Mutating an antibody Fv against a bacterial DUF2849 domain-containing protein

The starting design is an antibody Fv that rests on a bacterial DUF2849 domain-containing protein, mostly against its loops. All structures and binding outcomes here are computational estimates, and none has been measured.

Target sequence: MAKKTTGLHALTGNLLADGRVVFLAINGGWSDSLDIARLARGENDAAELEAEGAEAVRANVIVDPYLVEVEVGQGQLVPVELRERMRIRGPSVNLEFNSRPNGQAAIAA

Starting design: VH: EVQLVESGGGLVQPGGSLRLSCAASGFTLRDYLIHWVRQAPGKGLEWVGLILPVAGFIIYDPKFQDRATISADNSKNTAYLQMNSLRAEDTAVYYCARETEEDFLYWGQGTLVTVSS VL: DIQMTQSPSSLSASVGDRVTITCRASRDISNYLNWYQQKPGKAPKVLIYYADSLKEGVPSRFSGSGSGTDYTLTISSLQPEDFATYYCLQTASLRLTFGQGTKVEIK

Co-folded model of the target and the binder:
Amino acid sequence: MAKKTTGLHALTGNLLADGRVVFLAINGGWSDSLDIARLARGENDAAELEAEGAEAVRANVIVDPYLVEVEVGQGQLVPVELRERMRIRGPSVNLEFNSRPNGQAAIAA
Amino acid sequence: EVQLVESGGGLVQPGGSLRLSCAASGFTLRDYLIHWVRQAPGKGLEWVGLILPVAGFIIYDPKFQDRATISADNSKNTAYLQMNSLRAEDTAVYYCARETEEDFLYWGQGTLVTVSS
Amino acid sequence: DIQMTQSPSSLSASVGDRVTITCRASRDISNYLNWYQQKPGKAPKVLIYYADSLKEGVPSRFSGSGSGTDYTLTISSLQPEDFATYYCLQTASLRLTFGQGTKVEIK
Repeated sequence: MAKKTTGLHALTGNLLADGRVVFLAINGGWSDSLDIARLARGENDAAELEAEGAEAVRANVIVDPYLVEVEVGQGQLVPVELRERMRIRGPSVNLEFNSRPNGQAAIAA
Repeated sequence: EVQLVESGGGLVQPGGSLRLSCAASGFTLRDYLIHWVRQAPGKGLEWVGLILPVAGFIIYDPKFQDRATISADNSKNTAYLQMNSLRAEDTAVYYCARETEEDFLYWGQGTLVTVSS
Repeated sequence: DIQMTQSPSSLSASVGDRVTITCRASRDISNYLNWYQQKPGKAPKVLIYYADSLKEGVPSRFSGSGSGTDYTLTISSLQPEDFATYYCLQTASLRLTFGQGTKVEIK
């Protein structure tokens, strides 16, 4: 199965401060949107993203950094795996039982 | 039909600047990795950089980092390469190319830039 | 950065000869390697992608082989239209790098 941008990865994690789902951005910060995410292809480029993630963990900015594969879908950058698409949006059931989600619900929540 | 057409080349004096255009048709340029590659007369192919317009993601070869700007205008389905502080060594045919899903390049026909006093 | 070393830089051959061109990557590129043919005044044209996959419409006398860091383009029986310059390209990284090129000339 060929993808439009094969093998592209972004670095994701959760902000330590509030648990929001974020991505390493091209400006070196963290964003809840993939449309400014820093991308890598191949193990060598991905190692640079992982190093940035490890540094951010040491700096107490994020937790649980990992690479997520992304593709272009319907004019935007989206995770390839459904689980990761849902992670950005958050669980719909929890909205009924909790206060507002941490702002991670894929903007469309 | 998929097509890339480069334009904006020509004669420029050393120290000058040019902006090259890569007009795409038959596909939505925003959705693809678009590369700039150049070739000096009688020489090999040299990668300049890339853009993925949907993500605003841009990479340059370090050789060009401080003199080149790659951008795109999605409403015109066009990518751009701005080169500043041009030197004789920048004389080359400049190509834009789209990465395919199989990770090979589909090329335009190129535009010639000549840097001469 | 991944460096690509292509050899030879040029060769002379006759119609019917078997021609081999090699590329070596400075690190494992996991078959993310293209071969391109370029004739004077024209843009490069892909022959082989993913090390050994023949692009549709390319004659079967062209073949690619190799893995890891070492890759080879073979033309089994050189034809008059095959006199051109050939380049390898690695796409394992977003930062693309080309081999220096191999000019194939009439002997």

Numbering runs sequentially along each chain. Heavy Glu99 and Asp103 form salt bridges with target Arg41, which also hydrogen-bonds to the backbone of light Thr91 and Ser93. Light Leu94 lies against target Leu8, Ala40 and Arg41, and both it and Ser93 hydrogen-bond to target Asp45. Heavy Phe57 covers target Ile26, Arg38 and Leu39, while heavy Asp31, Val54 and Glu101 meet target Val72, Gln76 and Lys3, respectively. Light Arg27 rests on target Asn44. Each step is compared with the working design, the best up to that point.

Relative to the starting design, heavy L33V with L52I is predicted to disfavor complex formation. Residue 33 loses its light contact with target Thr5 and Arg41. Residue 52, which brushed several target residues, now settles on Leu8 alone. Heavy Arg30 gains a hydrogen bond to the target Gly75 backbone, but light Thr91 loses its bond to Arg41, which may be the greater cost.

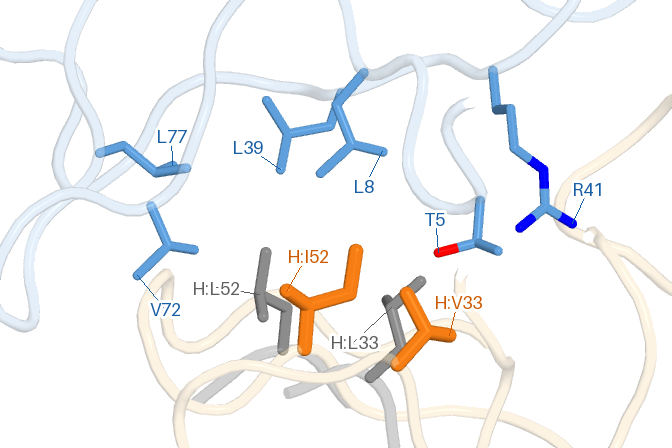
Heavy L52I and L33V near target Leu8, Leu39 and Arg41, with old side chains gray, new ones orange and target residues blue. These views use one predicted model apiece and draw its polar contacts as dashes; the discussion ignores those that don't recur across predictions.

Heavy A55K with light L96W is expected to weaken binding greatly. Heavy Ala55 sat at the edge of target Asp35, Ile36, Leu39 and Leu77, and light Leu96 grazed Arg41. Both replacements are larger and may crowd these sites, but the variant cannot be placed reliably enough to tell.

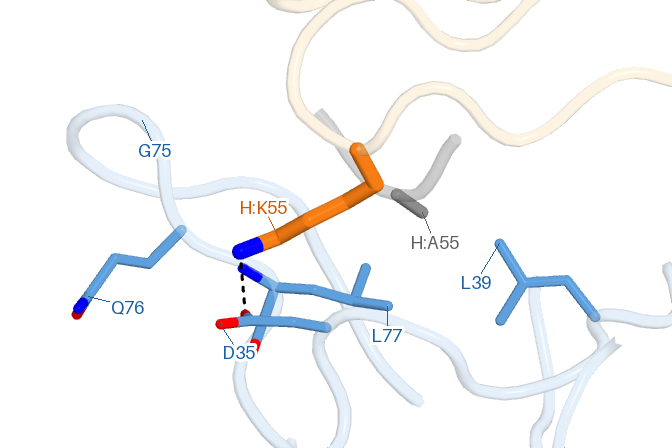
Heavy A55K with target Asp35, Leu39 and Leu77.

After heavy L33V and F57L, the predicted affinity is much lower. Val33 again has no lasting contact, and Leu57 only skims target Leu39, where the phenyl ring also covered Ile26 and Arg38. New hydrogen bonds from heavy Arg30, heavy Asp103 and light Arg27 do not compensate. Losing the broad aromatic face is a plausible cause, although F57L is not tested alone.

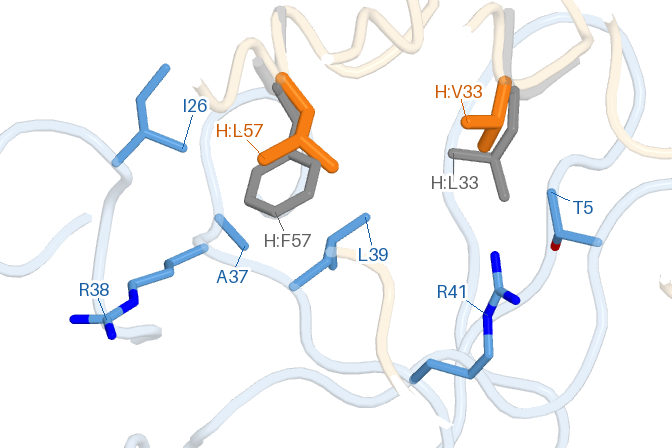
Heavy F57L and L33V with target Ile26, Arg38, Leu39 and Arg41.

When heavy D31E and V54I enter the binder, modelled affinity roughly holds. Glu31 keeps both the negative charge and the contact with target Val72. The larger Ile54 extends from target Gln76 to Val72 and Gly75, while heavy Phe57 loses target Ile26. Gain and loss may cancel, and the starting design stays.

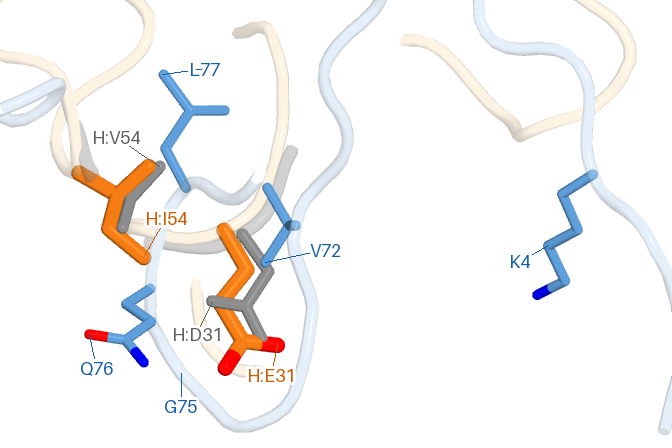
Heavy V54I and D31E with target Val72, Gly75 and Gln76.

According to the prediction, heavy D31Y with L52S makes the binder far worse at holding the target. No dependable arrangement emerges. A bulky ring replaces the acid beside target Val72, and a small hydroxyl replaces the leucine near target Leu8, Leu39 and Leu77, which probably suits those hydrophobic neighbors poorly.

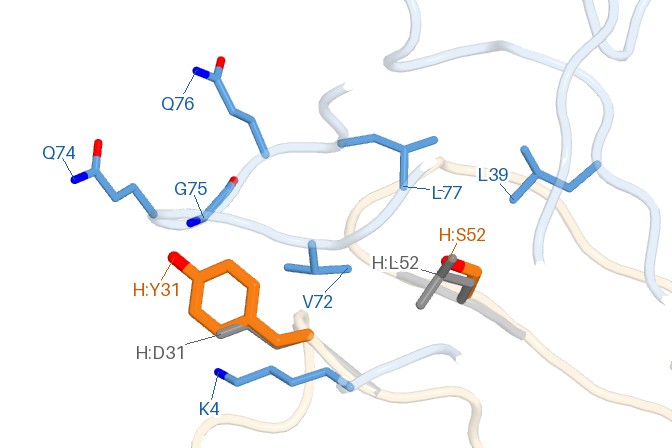
Heavy L52S and D31Y, laid onto the earlier design's pose, with target Leu39, Val72 and Leu77.

The computed outcome of heavy D31H with E101A is a strongly destabilized complex. His31 keeps target Val72 and adds Gly75, whereas Ala101 gives up the contact with target Lys3. Both mutations remove a negative charge near the target's lysine-bearing N-terminus, so weaker electrostatic attraction may be responsible.

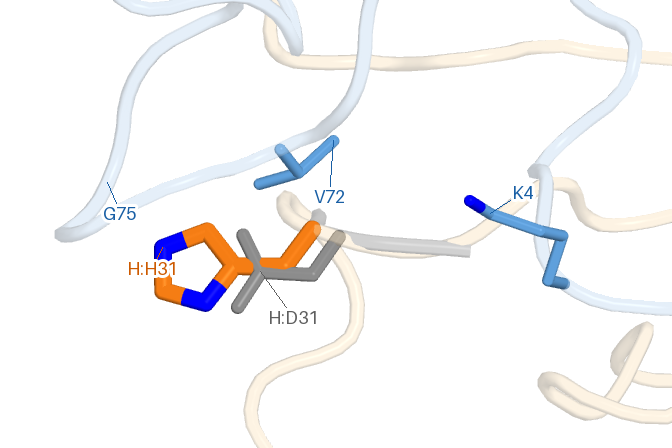
Heavy D31H with target Lys4, Val72 and Gly75.

Compared with the working design, heavy L33Y with E99Q appears in the model to disfavor the complex heavily. Its geometry is left uncertain. Glutamine can hydrogen-bond but lacks the charge for the salt bridge that Glu99 made with target Arg41, and tyrosine adds bulk beside that same arginine.

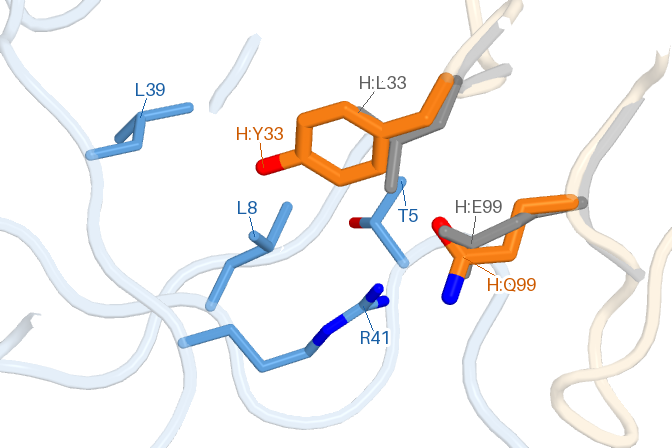
Heavy L33Y and E99Q, laid onto the earlier design's pose, with target Thr5, Leu8 and Arg41.

Heavy E99T with light T91I is expected to weaken binding sharply. Both original residues engaged target Arg41, and the variant finds no convincing placement. Threonine at heavy 99 is short and neutral, so it cannot reproduce the salt bridge. The part played by light Ile91 is unresolved.

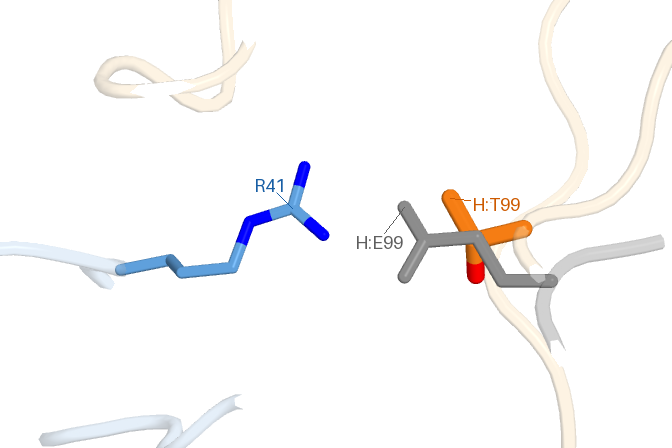
Heavy E99T with target Arg41.

After heavy E99Q and light L96Q, computed affinity is far lower. Light Leu96 had only brushed target Arg41, and again no reliable complex forms. Three variants with different accompanying mutations now share this result and the loss of heavy Glu99, which suggests that its charge anchors the interface.

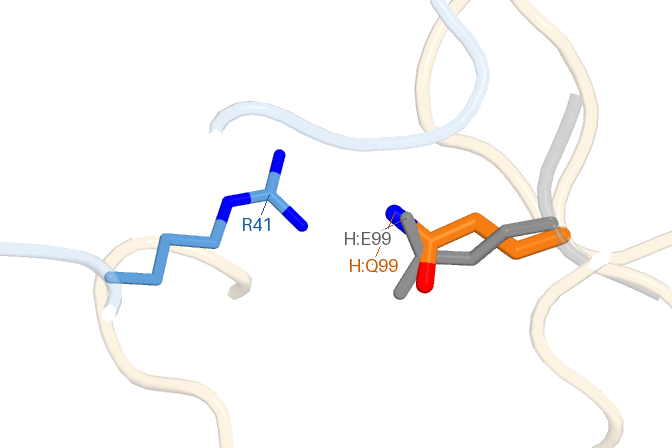
Heavy E99Q with target Arg41.

With heavy D31S and V54G in the binder, predicted affinity falls steeply. The residues that met target Val72 and Gln76 both shrink, and the binder's position becomes uncertain. Glycine removes a side chain altogether and adds flexibility, so this edge of the interface may lose both surface and shape.

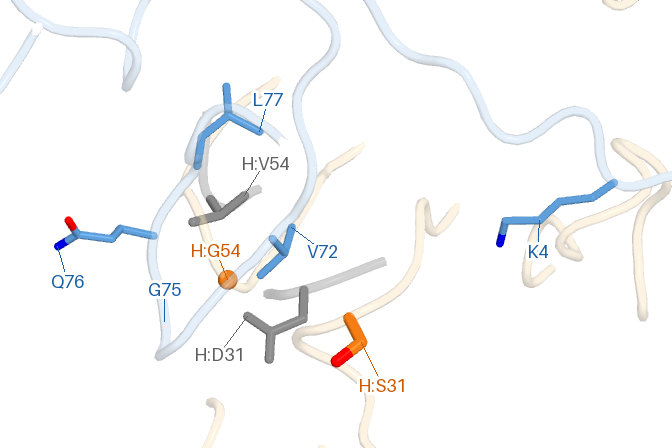
Heavy V54G and D31S with target Val72, Gly75 and Gln76.

The prediction is that heavy L52N with F57H leaves the binder much worse at holding the target. His57 retains all three target partners of the phenylalanine, and Asn52 still grazes target Leu39, Val72 and Leu77. Heavy Asp31 trades target Val72 for a hydrogen bond to the Gln74 backbone. With so many contacts preserved, the cost may lie in putting polar groups against hydrophobic surface.

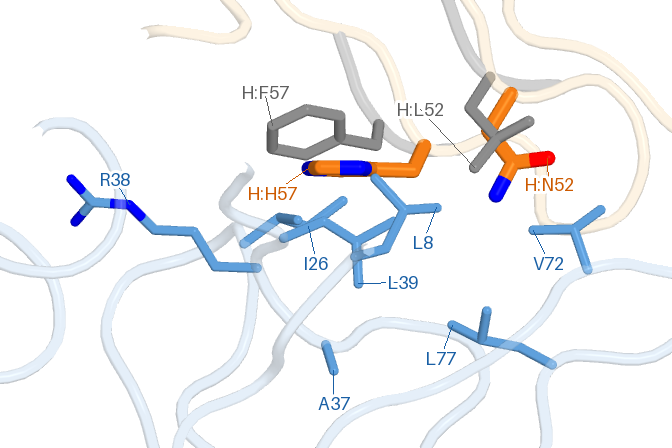
Heavy F57H and L52N with target Ile26, Arg38, Leu39 and Val72.

The modelled outcome of heavy G56P with light T91V is a more stable complex. The contacts at these positions do not explain it: Pro56 skims target Ile26 and Asp35 as glycine did, and Val91 keeps the backbone bond to target Arg41, which needs no side-chain hydroxyl. Proline may stiffen its loop, but the two effects cannot be separated. Both mutations enter the working design.

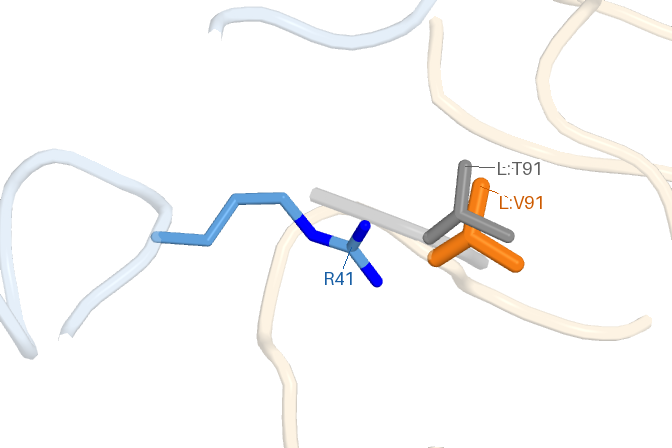
Light T91V with target Arg41.

Relative to this new working design, heavy L33W with light A92D is predicted to disfavor complex formation strongly. Heavy Trp33 leaves target Arg41 for Leu8, and light Asp92 comes near target Glu43, a like charge. The binder shifts: light Val91 and Ser93 lose their backbone bonds to Arg41, and light Leu94 loses Leu8. Bulk, repulsion or both could displace the light-chain loop.

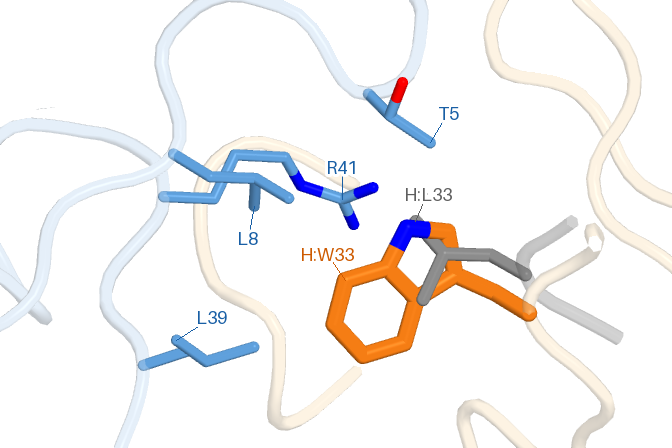
Heavy L33W with target Leu8, Leu39 and Arg41.

Heavy R30N with L52E is expected to weaken binding severely. In the working design Arg30 only grazes target Gly75, while Leu52 rests on target Val72. The variant has no trustworthy placement. A carboxylate among hydrophobic residues is the likelier difficulty, in keeping with the other polar replacements at heavy 52.

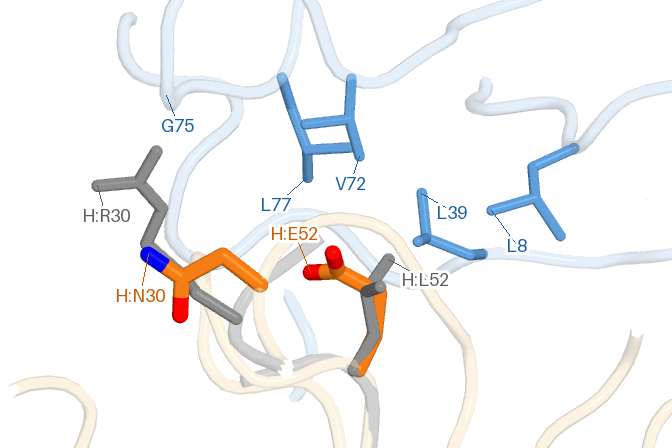
Heavy L52E and R30N, laid onto the earlier design's pose, with target Leu39, Val72 and Gly75.

After heavy D31S and A55S, predicted affinity is lower. Ser55 turns a faint contact with target Asp35 into a hydrogen bond to its backbone, but Ser31 nearly loses target Val72. The new bond, which must compete with water, apparently does not repay the lost contact and charge.

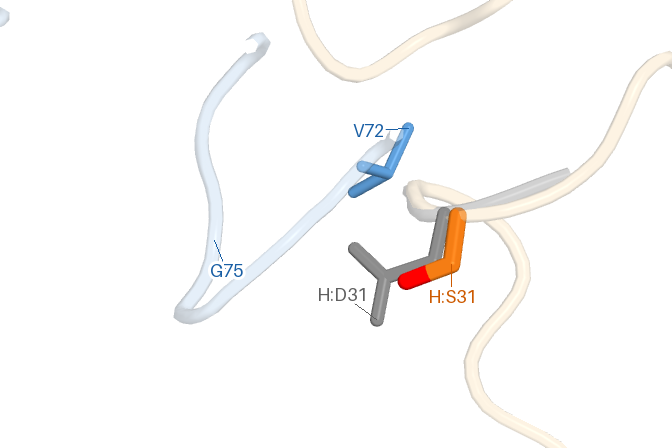
Heavy D31S with target Val72 and Gly75.

When light R27K and Y32D are introduced, modelled affinity rises. Lys27 touches target Asn44 more lightly than arginine did, and residue 32 has no steady contact before or after. Light Leu94 regains a backbone bond to target Asp45, present at the start but since lost. The benefit therefore seems indirect, perhaps through loop positioning or overall charge. Both mutations are carried forward.

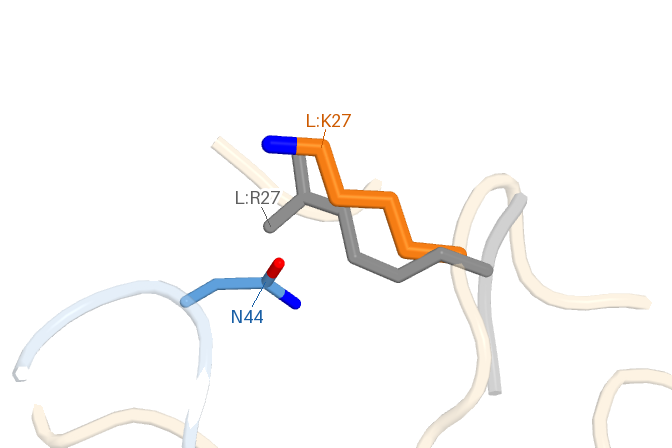
Light R27K with target Asn44.

According to the prediction, heavy F57Y with E101V makes the binder worse at holding the target. Tyr57 keeps the ring's three contacts and adds a hydrogen bond to the target Leu39 backbone. Val101 loses the glutamate's slight contact with target Lys4. As with E101A, losing the acid may matter, though a cost from the added hydroxyl cannot be excluded.

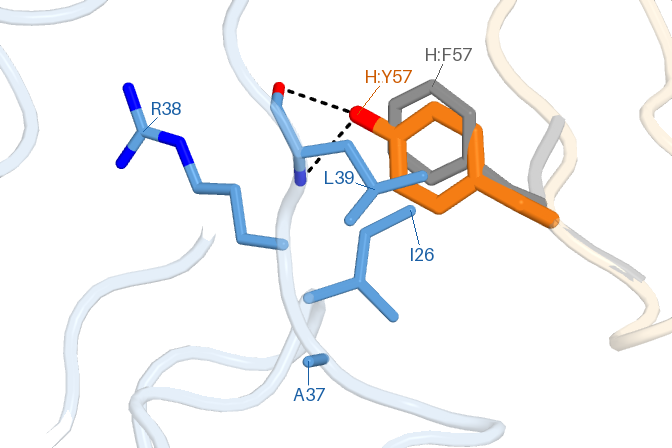
Heavy F57Y with target Ile26, Arg38 and Leu39.

The computed outcome of light D28H with V91Q is an essentially unchanged complex. His28 remains peripheral, brushing target Glu43 as well as Asn44. Gln91 preserves the bond to target Arg41, as expected for an interaction made through the backbone. The working design is retained.

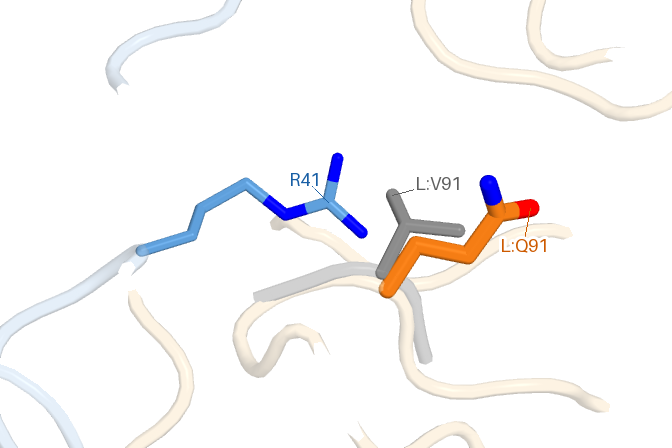
Light V91Q with target Arg41.

The best design overall carries heavy G56P and light R27K, Y32D and T91V. It is predicted to bind far better than the starting design, and its interface is modelled with confidence.

Final design: VH: EVQLVESGGGLVQPGGSLRLSCAASGFTLRDYLIHWVRQAPGKGLEWVGLILPVAPFIIYDPKFQDRATISADNSKNTAYLQMNSLRAEDTAVYYCARETEEDFLYWGQGTLVTVSS VL: DIQMTQSPSSLSASVGDRVTITCRASKDISNDLNWYQQKPGKAPKVLIYYADSLKEGVPSRFSGSGSGTDYTLTISSLQPEDFATYYCLQVASLRLTFGQGTKVEIK

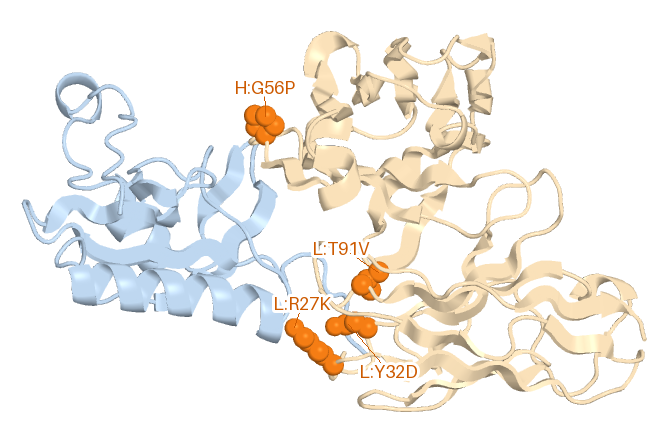
The whole final complex, with the target pale blue, the binder pale orange and side chains that differ from the start as orange spheres.

The predictions favor a binder organized around target Arg41, with glutamate at heavy 99 for the salt bridge and the backbone of light 91 and 93 placed to hydrogen-bond. Light 91 accommodates threonine, valine or glutamine. Light Ser93 and Leu94 hold target Asp45, and the leucine supplies hydrophobic contact with target Leu8, Leu39, Ala40 and Arg41. On the heavy chain, the preference is for phenylalanine at 57 over target Ile26, Arg38 and Leu39, valine or isoleucine at 54 against the Val72 to Leu77 stretch, and an acid at 31 beside Val72. Proline at heavy 56, lysine at light 27 and aspartate at light 32 accompany the gains while making little direct contact.

The predictions argue against neutralizing heavy 31, 99 or 101, replacing heavy Leu33 or Leu52, and adding bulk or polarity at heavy 55 or light 96. Because every mutation comes in a pair, these preferences remain inferences, firmest where the same loss recurs with different partners, as at heavy Glu99.